Mutational analysis of an antibody Fv designed against the tazA carrier domain

The target was the carrier domain of the non-reducing polyketide synthase tazA from Aspergillus terreus.

Target sequence: SKVPGIVVEVLAELSGVEPDAIKMSTKLADIGIDSLVGMEMVHDLESKCECSLDMDEMAEVVTVNDVVQCVHKTL

Starting Fv, numbered sequentially along each chain: VH: EVQLVQSGAEVKKPGESLKISCKGSGYTFTDYLIGWVRQMPGKGLEWMGIINPAYSLTRYSPSFQGQVTISADKSISTAYLQWSSLKASDTAMYYCARILRRRASAQVLLYWGQGTLVTVSS VL: QSVLTQPPSVSGAPGQRVTISCTGSSSNNLGVLYVHWYQQLPGTAPKLLIYGNDKRPSGVPDRFSGSKSGTSASLAITGLQSEDEADYYCQSNDDSIKASVFGGGTKLTVL

Co-folded model of the target and the binder:
Amino acid sequence: SKVPGIVVEVLAELSGVEPDAIKMSTKLADIGIDSLVGMEMVHDLESKCECSLDMDEMAEVVTVNDVVQCVHKTL
Amino acid sequence: EVQLVQSGAEVKKPGESLKISCKGSGYTFTDYLIGWVRQMPGKGLEWMGIINPAYSLTRYSPSFQGQVTISADKSISTAYLQWSSLKASDTAMYYCARILRRRASAQVLLYWGQGTLVTVSS
Amino acid sequence: QSVLTQPPSVSGAPGQRVTISCTGSSSNNLGVLYVHWYQQLPGTAPKLLIYGNDKRPSGVPDRFSGSKSGTSASLAITGLQSEDEADYYCQSNDDSIKASVFGGGTKLTVL
Repeated sequence: SKVPGIVVEVLAELSGVEPDAIKMSTKLADIGIDSLVGMEMVHDLESKCECSLDMDEMAEVVTVNDVVQCVHKTL
Repeated sequence: EVQLVQSGAEVKKPGESLKISCKGSGYTFTDYLIGWVRQMPGKGLEWMGIINPAYSLTRYSPSFQGQVTISADKSISTAYLQWSSLKASDTAMYYCARILRRRASAQVLLYWGQGTLVTVSS
Repeated sequence: QSVLTQPPSVSGAPGQRVTISCTGSSSNNLGVLYVHWYQQLPGTAPKLLIYGNDKRPSGVPDRFSGSKSGTSASLAITGLQSEDEADYYCQSNDDSIKASVFGGGTKLTVL
């Protein structure tokens, strides 16, 4: 699956943290992803993955892995 | 052509309010974040905060939280920086800048306004 | 004081190479954070020179380059010209405050 790589790339661009420092267990809050940046994250993921993410589910994500799972559910 | 055009220079007294503007053109205004940067006379650049104009969601540097208000009116493609009560220490040049989207950190300031000089003196 | 440390000034002669350093703190570990660079010519707004450590936006000459080693970032300017006389700022995130920060700035003088 290419989803984890795409999610890490999007998060690196939004957070300013290099991809190698972003792990599946990384909490979004620990790299500065709040509601402001989270809306950009959703938009970028939908574009790159050609999917439509559930905003109620996205509101509950905590880790990078949670985001990956939300994207996988739409594929 | 992407342009950010800021309102003109201001001369104010301590205690007065002020709202300065930054009008974006040449792009879809709500697609990009707008940041504000202060530069006091003879000093360096200070990141003040950013706004997502689509949702009016803001994030401030701790040094500026509660000291200024960042807002936007997306119907006229304009971001604002506002003080309820100016101090002499607010004397500075204020820049707005549009961040780079989708290619680098969300905090990268690609297009800059010309700056608004605010002078606060008795 | 800025969490990103730059020398206050550097100088060089026309044609020479100069470098400007930017070092972070524990809250700005540049080993894991992207670094960006801006040029500010006298009396003008800042201009993006380098983003994402080493990338140049369109219109920036290739004699400007960025690099990062360990926790220190560097802007290099080769073939130094008089119009390069300006202030230069690095920028990164600061994890401790969940915001962005600039370095204190470096004045480049061309002798």

All structures and outcomes described here were computed, and none was confirmed by experiment.

In step 1, the predicted interaction of the light-chain N53Y variant lost strength against the parent, the starting Fv. Asn53 in CDR-L2 had hydrogen-bonded to target Glu18. The variant could not be placed reliably on the target; the much larger tyrosine may have been unable to reproduce that bond.

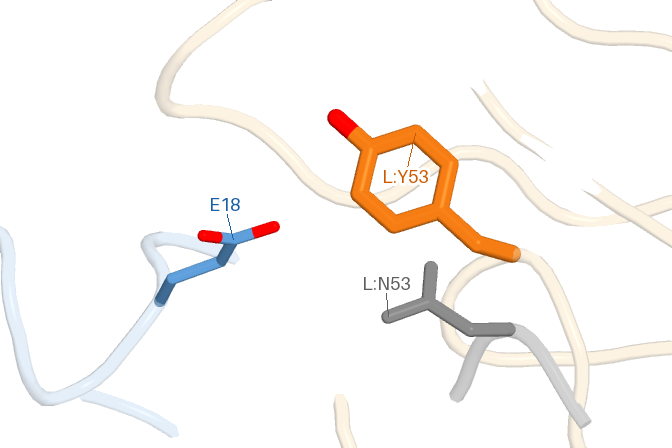
Light-chain N53Y beside target Glu18, with the old side chain in gray, the new one in orange and the target in blue. Here and below, any dashes link polar atoms that lie close in one sampled model; the discussion ignores those that don't recur across predictions.

As a result of heavy-chain S105K + light-chain N93H in step 2, predicted affinity decreased. Ser105 in CDR-H3 had formed a backbone-to-backbone hydrogen bond with target Glu13, and Asn93 in CDR-L3 had bonded to the backbone of target Ser15. Larger side chains may have crowded these close approaches, but the modelled complex was uncertain and neither mutation could be singled out.

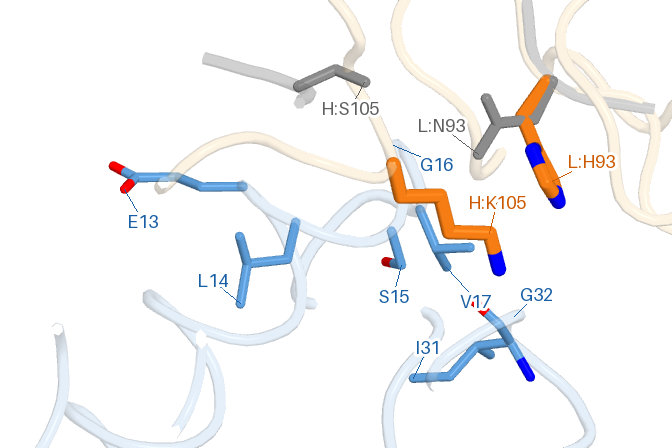
Heavy-chain S105K + light-chain N93H, overlaid on the parent's pose, near target Glu13 to Val17, Ile31 and Gly32.

In step 3, computed affinity following heavy-chain T58N + light-chain Y34F stayed near that of the parent, which was retained. Position 58 in CDR-H2 only grazed target Leu36 with either residue. In CDR-L1, Phe34 kept the backbone hydrogen bond to target Gly16 and the packing against Gly16, Val17 and Glu18, and also reached Pro19, suggesting that the tyrosine hydroxyl was dispensable. Elsewhere, heavy-chain Ser105 exchanged its bond to target Glu13 for one to the Leu14 backbone, and heavy-chain Ile50 lost its packing against Leu36.

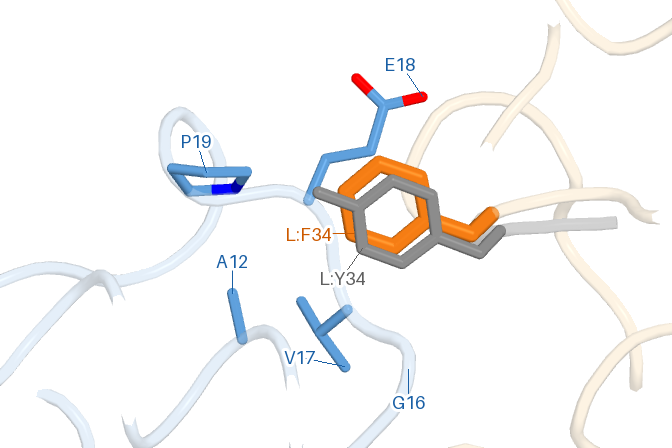
Light-chain Y34F with target Ala12 and Gly16 to Pro19.

Of the parent and the step 4 variant, heavy-chain I50E + R102A, the better predicted binder was the parent. Ile50 in CDR-H2 had rested against target Leu36, while Arg102 in CDR-H3 had made a hydrogen bond to target His43 and a salt bridge with Asp44. No dependable binding geometry emerged. Placing a charge beside a leucine and removing an ion pair were both plausible costs.

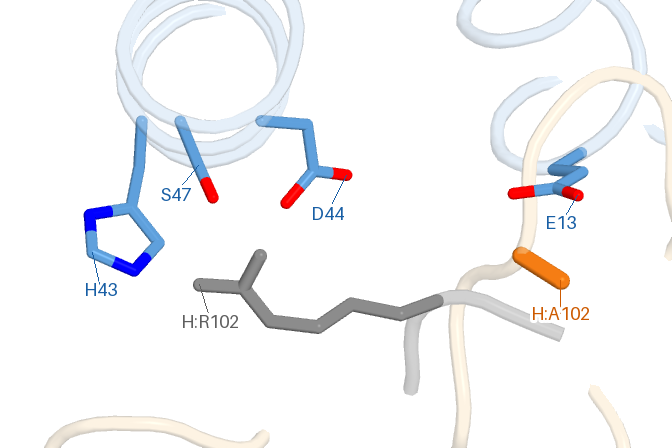
Heavy-chain R102A, overlaid on the parent's pose, near target Glu13, His43, Asp44 and Ser47.

Step 5, heavy-chain S105R, amounted to a loss for predicted binding. The serine's bond to target Glu13 had used backbone atoms, and the arginine variant's contacts could not be established. Although the nearby target surface was acidic, a long basic residue was disfavored, perhaps because the close backbone approach suited a small one.

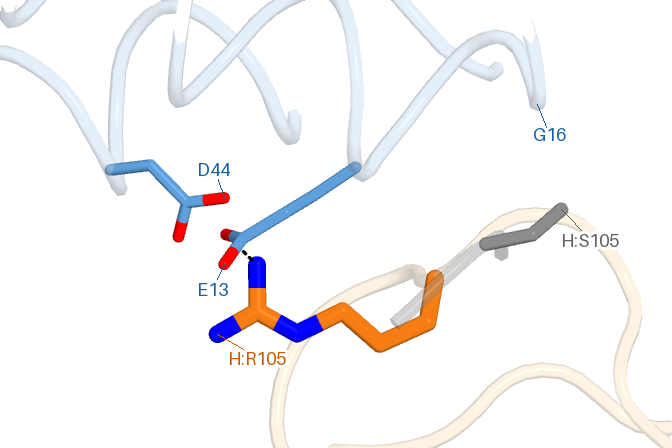
Heavy-chain S105R with target Glu13, Gly16 and Asp44.

In step 6, the modelled interaction of the heavy-chain Y55F + light-chain Y34W variant was weaker than the parent's. Tyr55 in CDR-H2 had lain against target Met39, and Tyr34 along target Gly16 to Glu18. The variant's placement was uncertain. Since phenylalanine had been accommodated at position 34, tryptophan may have been too bulky, though an effect of Y55F could not be excluded.

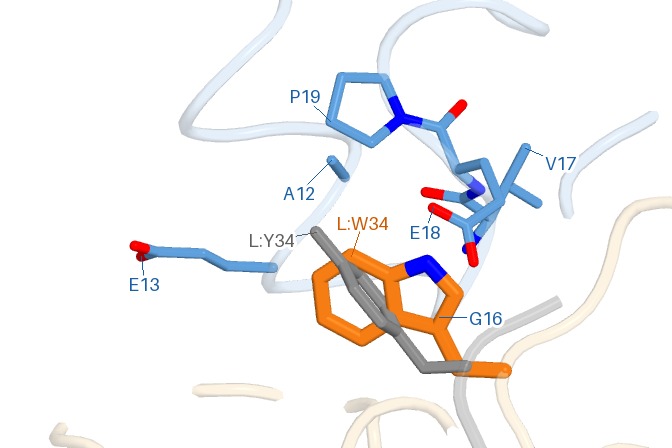
Light-chain Y34W with target Ala12, Glu13 and Gly16 to Pro19.

With heavy-chain R103Y in step 7, predicted affinity held roughly level, and the parent was kept. Arg103 in CDR-H3 had made only marginal contact with target Glu13, whereas the tyrosine packed against target His43 and Asp44. The added contacts brought no evident net benefit.

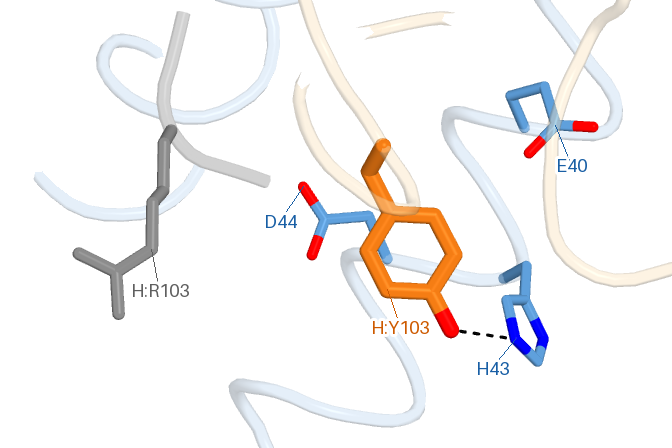
Heavy-chain R103Y, with the parent overlaid on the variant's pose, near target Glu40, His43 and Asp44.

In step 8, expected affinity following heavy-chain R102H + light-chain L33Q decreased relative to the parent. Arg102 had engaged target His43 and Asp44, and Leu33 in CDR-L1 had covered target Val17. The variant gave no trustworthy complex. A shorter, mostly neutral histidine would be a poor salt-bridge partner, and glutamine a poorer match for valine, so either could have contributed.

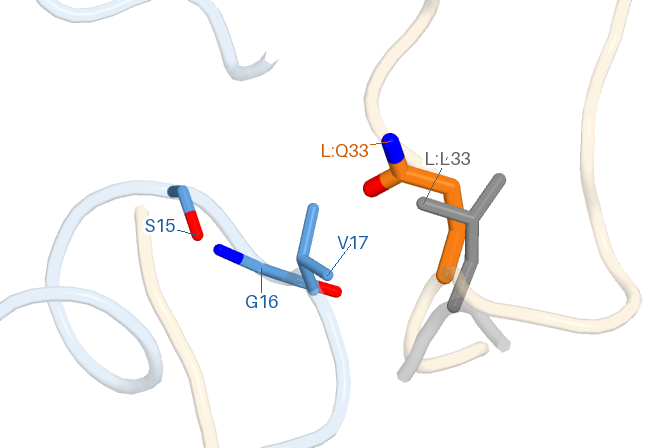
Light-chain L33Q with target Ser15, Gly16 and Val17.

Between the parent and the step 9 variant, heavy-chain R103G + light-chain V32K, the better predicted binder was by far the variant, which became the new parent. Gly103 lightly brushed target Glu13, as the arginine had, and also Leu14, Glu40 and Asp44. Lys32 in CDR-L1 kept the valine's backbone hydrogen bond to target Glu18 and its packing against Ala21. Target Glu40 gained a salt bridge with heavy-chain Arg102 and lost its hydrogen bond to heavy-chain Asn52. Glycine may have let CDR-H3 settle differently, and lysine may have complemented the acidic surface, but this step did not separate their effects.

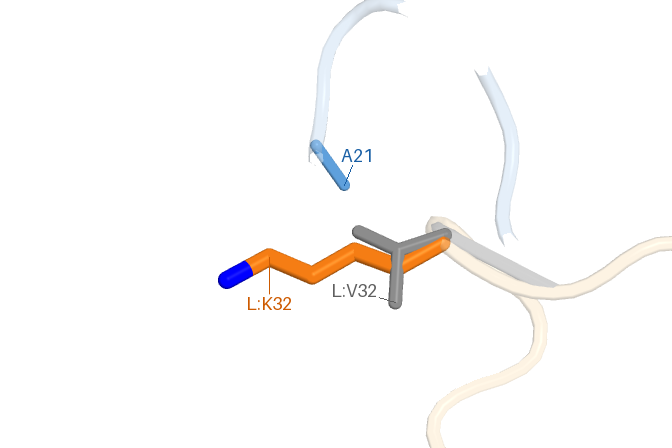
Light-chain V32K beside target Ala21.

Step 10, heavy-chain G103T, represented a large loss for predicted binding. The glycine's contacts had been slight, yet with threonine the complex could no longer be modelled with confidence. This pointed to an indirect role, such as allowing a loop conformation that a β-branched residue would resist.

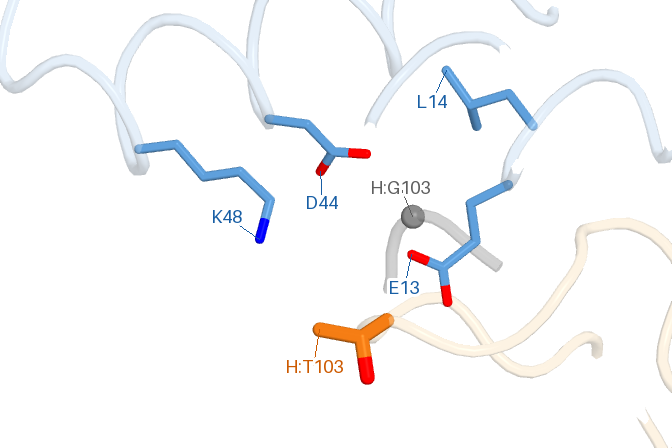
Heavy-chain G103T, overlaid on the parent's pose, near target Glu13, Leu14, Asp44 and Lys48.

In step 11, the computed interaction of the heavy-chain G103F variant lost much of its strength against the parent. No reliable arrangement was found with a ring in place of the lightly touching glycine. Arginine and tyrosine had both allowed a defined complex in the earlier background, so bulk was not strictly excluded here. Glycine's backbone freedom remained a plausible advantage.

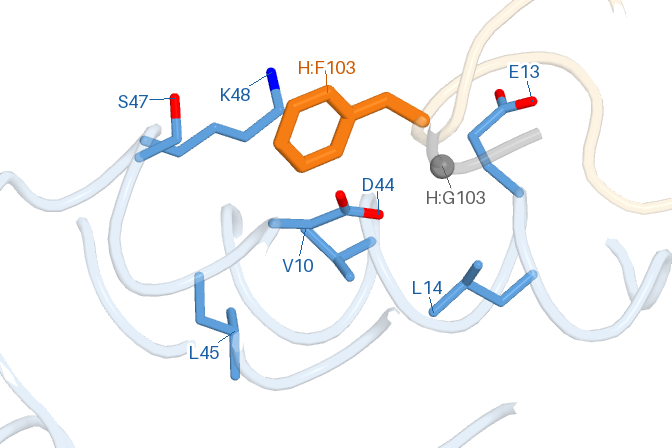
Heavy-chain G103F among target residues including Glu13, Leu14, Asp44 and Leu45.

As a result of heavy-chain R59V in step 12, predicted affinity fell sharply. Arg59 in CDR-H2 had hydrogen-bonded to the backbone of target Gly32 and formed a salt bridge with Asp34. Valine made no persistent contact with the target, consistent with a need for both the reach and the charge of arginine.

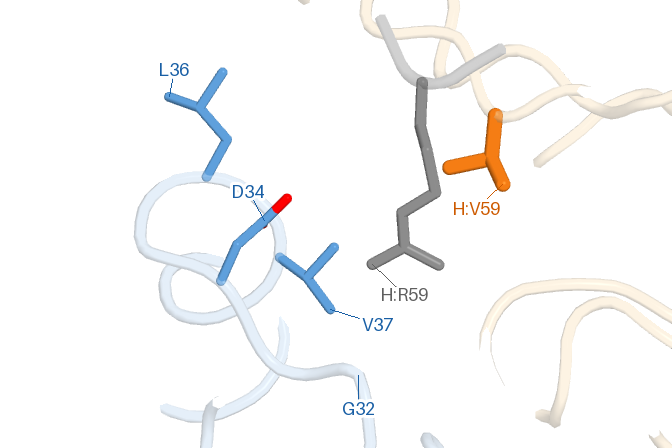
Heavy-chain R59V with target Gly32, Asp34, Leu36 and Val37.

In step 13, modelled affinity following heavy-chain R102Y dropped far below the parent's. In this parent, Arg102 had paired with target Glu40 and lain against His43. The variant's binding mode was unresolved, but the result suggested that a neutral aromatic ring could not replace a positive charge beside this acidic helix.

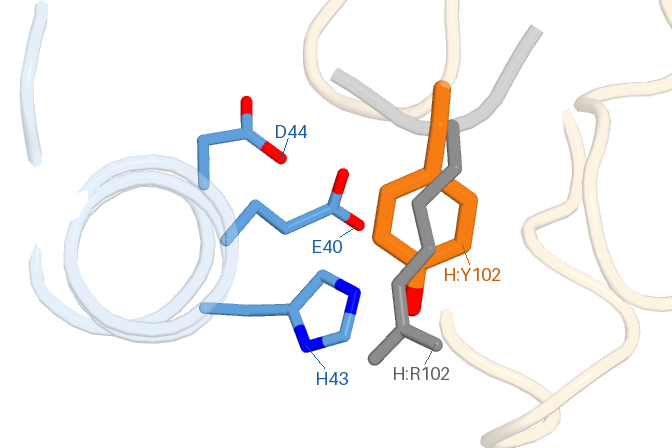
Heavy-chain R102Y with target Glu40, His43 and Asp44.

Of the parent and the step 14 variant, heavy-chain R101N + light-chain N53F, the parent was predicted to bind far better. Arg101 in CDR-H3 had formed a salt bridge with target Glu13, and Asn53 a hydrogen bond with target Glu18. The mutations removed the charge needed for one and the polar group needed for the other. The variant could not be positioned with confidence, and each mutation's share of the loss was unknown.

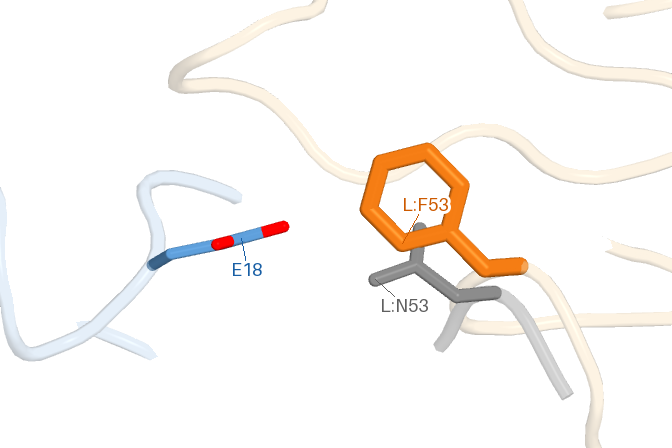
Light-chain N53F beside target Glu18.

Step 15, heavy-chain L33F + light-chain K98N, was a gain for predicted binding, and both mutations were carried forward. In CDR-H1, Phe33 preserved the leucine's packing against target Leu36 and extended it to Glu40. In CDR-L3, Lys98 had by now only skimmed target Ala29, Asp30 and Gly32, and Asn98 skimmed Gly32 alone. The ring's broader coverage offered one explanation, although neither mutation was tested separately.

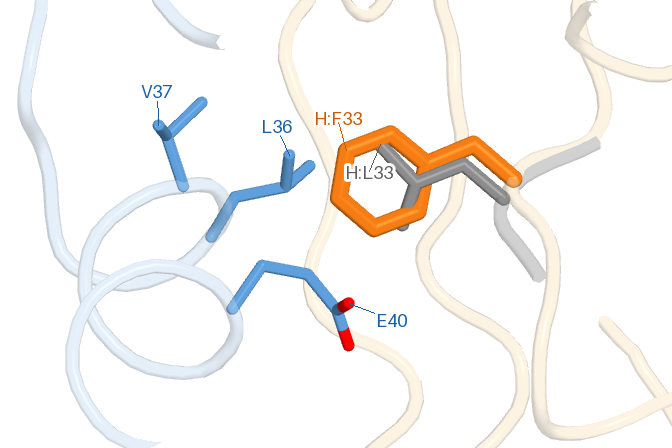
Heavy-chain L33F with target Leu36, Val37 and Glu40.

In step 16, the predicted interaction of the heavy-chain I50L + Y55L variant weakened relative to the parent. Leu50 still packed against target Leu36 and Leu55 against Met39, while light-chain Tyr34 gained a contact with target Pro19. The contacts therefore did not explain the loss.

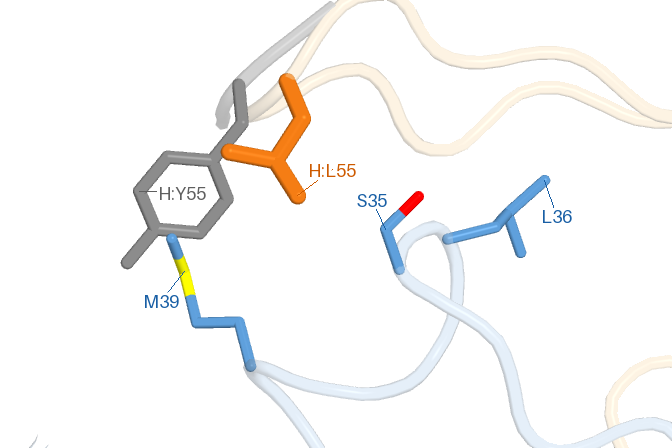
Heavy-chain Y55L with target Ser35, Leu36 and Met39.

As a result of heavy-chain F33Y + light-chain L33T in step 17, computed affinity decreased greatly. Heavy-chain Tyr33 kept contact with target Glu40 but not Leu36, while light-chain Thr33 still met target Val17. Heavy-chain Ile50 and Arg102 also lost their packing against target Leu36 and His43, respectively. New contacts, from heavy-chain Ser105 to the target Leu14 backbone and from light-chain Asp95 to target Ile31, did not compensate. Each mutation brought a hydroxyl to a hydrophobic contact, and either may have been costly.

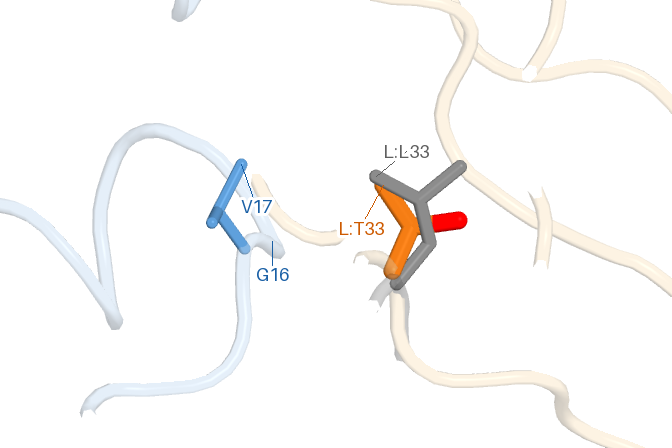
Light-chain L33T with target Gly16 and Val17.

In step 18, predicted affinity following light-chain D95L increased over the parent, and the mutation was kept. Asp95 in CDR-L3 had made no stable contact with the target, whereas leucine packed against target Val17 and Ile31. The gain probably came from replacing a carboxylate near an acidic target with a side chain able to cover this nonpolar patch.

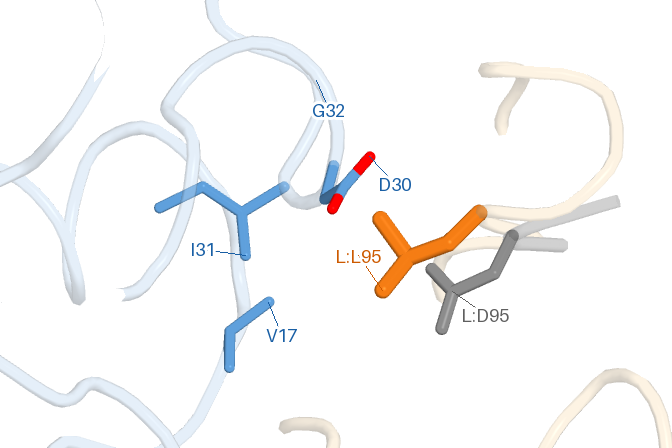
Light-chain D95L with target Val17, Asp30, Ile31 and Gly32.

The best design of the series combined heavy-chain L33F + R103G with light-chain V32K + D95L + K98N. It was predicted to bind far better than the starting Fv, and its interface was modelled with confidence.

Final sequence: VH: EVQLVQSGAEVKKPGESLKISCKGSGYTFTDYFIGWVRQMPGKGLEWMGIINPAYSLTRYSPSFQGQVTISADKSISTAYLQWSSLKASDTAMYYCARILRRGASAQVLLYWGQGTLVTVSS VL: QSVLTQPPSVSGAPGQRVTISCTGSSSNNLGKLYVHWYQQLPGTAPKLLIYGNDKRPSGVPDRFSGSKSGTSASLAITGLQSEDEADYYCQSNDLSINASVFGGGTKLTVL

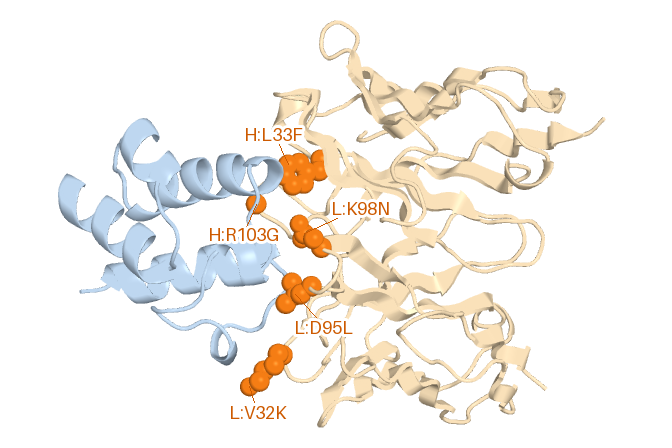
The whole final complex, with the target in pale blue, the binder in pale orange and the side chains that differ from the start as orange spheres.

Overall, the predictions favored nonpolar coverage of two target patches. Around target Leu36 and Met39, this came from heavy-chain Phe33, Ile50, Tyr55 and Leu57. Around target Val17 and Ile31, it came from light-chain Leu33, Leu95 and Tyr34, where phenylalanine also appeared acceptable. The target's acidic residues were best met by basic side chains, with heavy-chain Arg59, Arg101 and Arg102 paired to Asp34, Glu13 and Glu40, respectively; single mutations supported the roles of Arg59 and Arg102. Light-chain Lys68 and Asn53 held target Glu18, light-chain Asn93 bonded to the Ser15 backbone, and light-chain Lys32 and Tyr34 supplied backbone hydrogen bonds. Within CDR-H3, glycine was preferred at position 103 and serine at 105.

The predictions disfavored replacing the salt-bridging arginines, placing long basic residues at heavy-chain position 105, exchanging heavy-chain Gly103 for threonine or phenylalanine, and putting an aromatic ring at light-chain position 53. On the weaker evidence of paired mutations, they also argued against adding polar groups to the hydrophobic contacts or enlarging light-chain Tyr34 to tryptophan.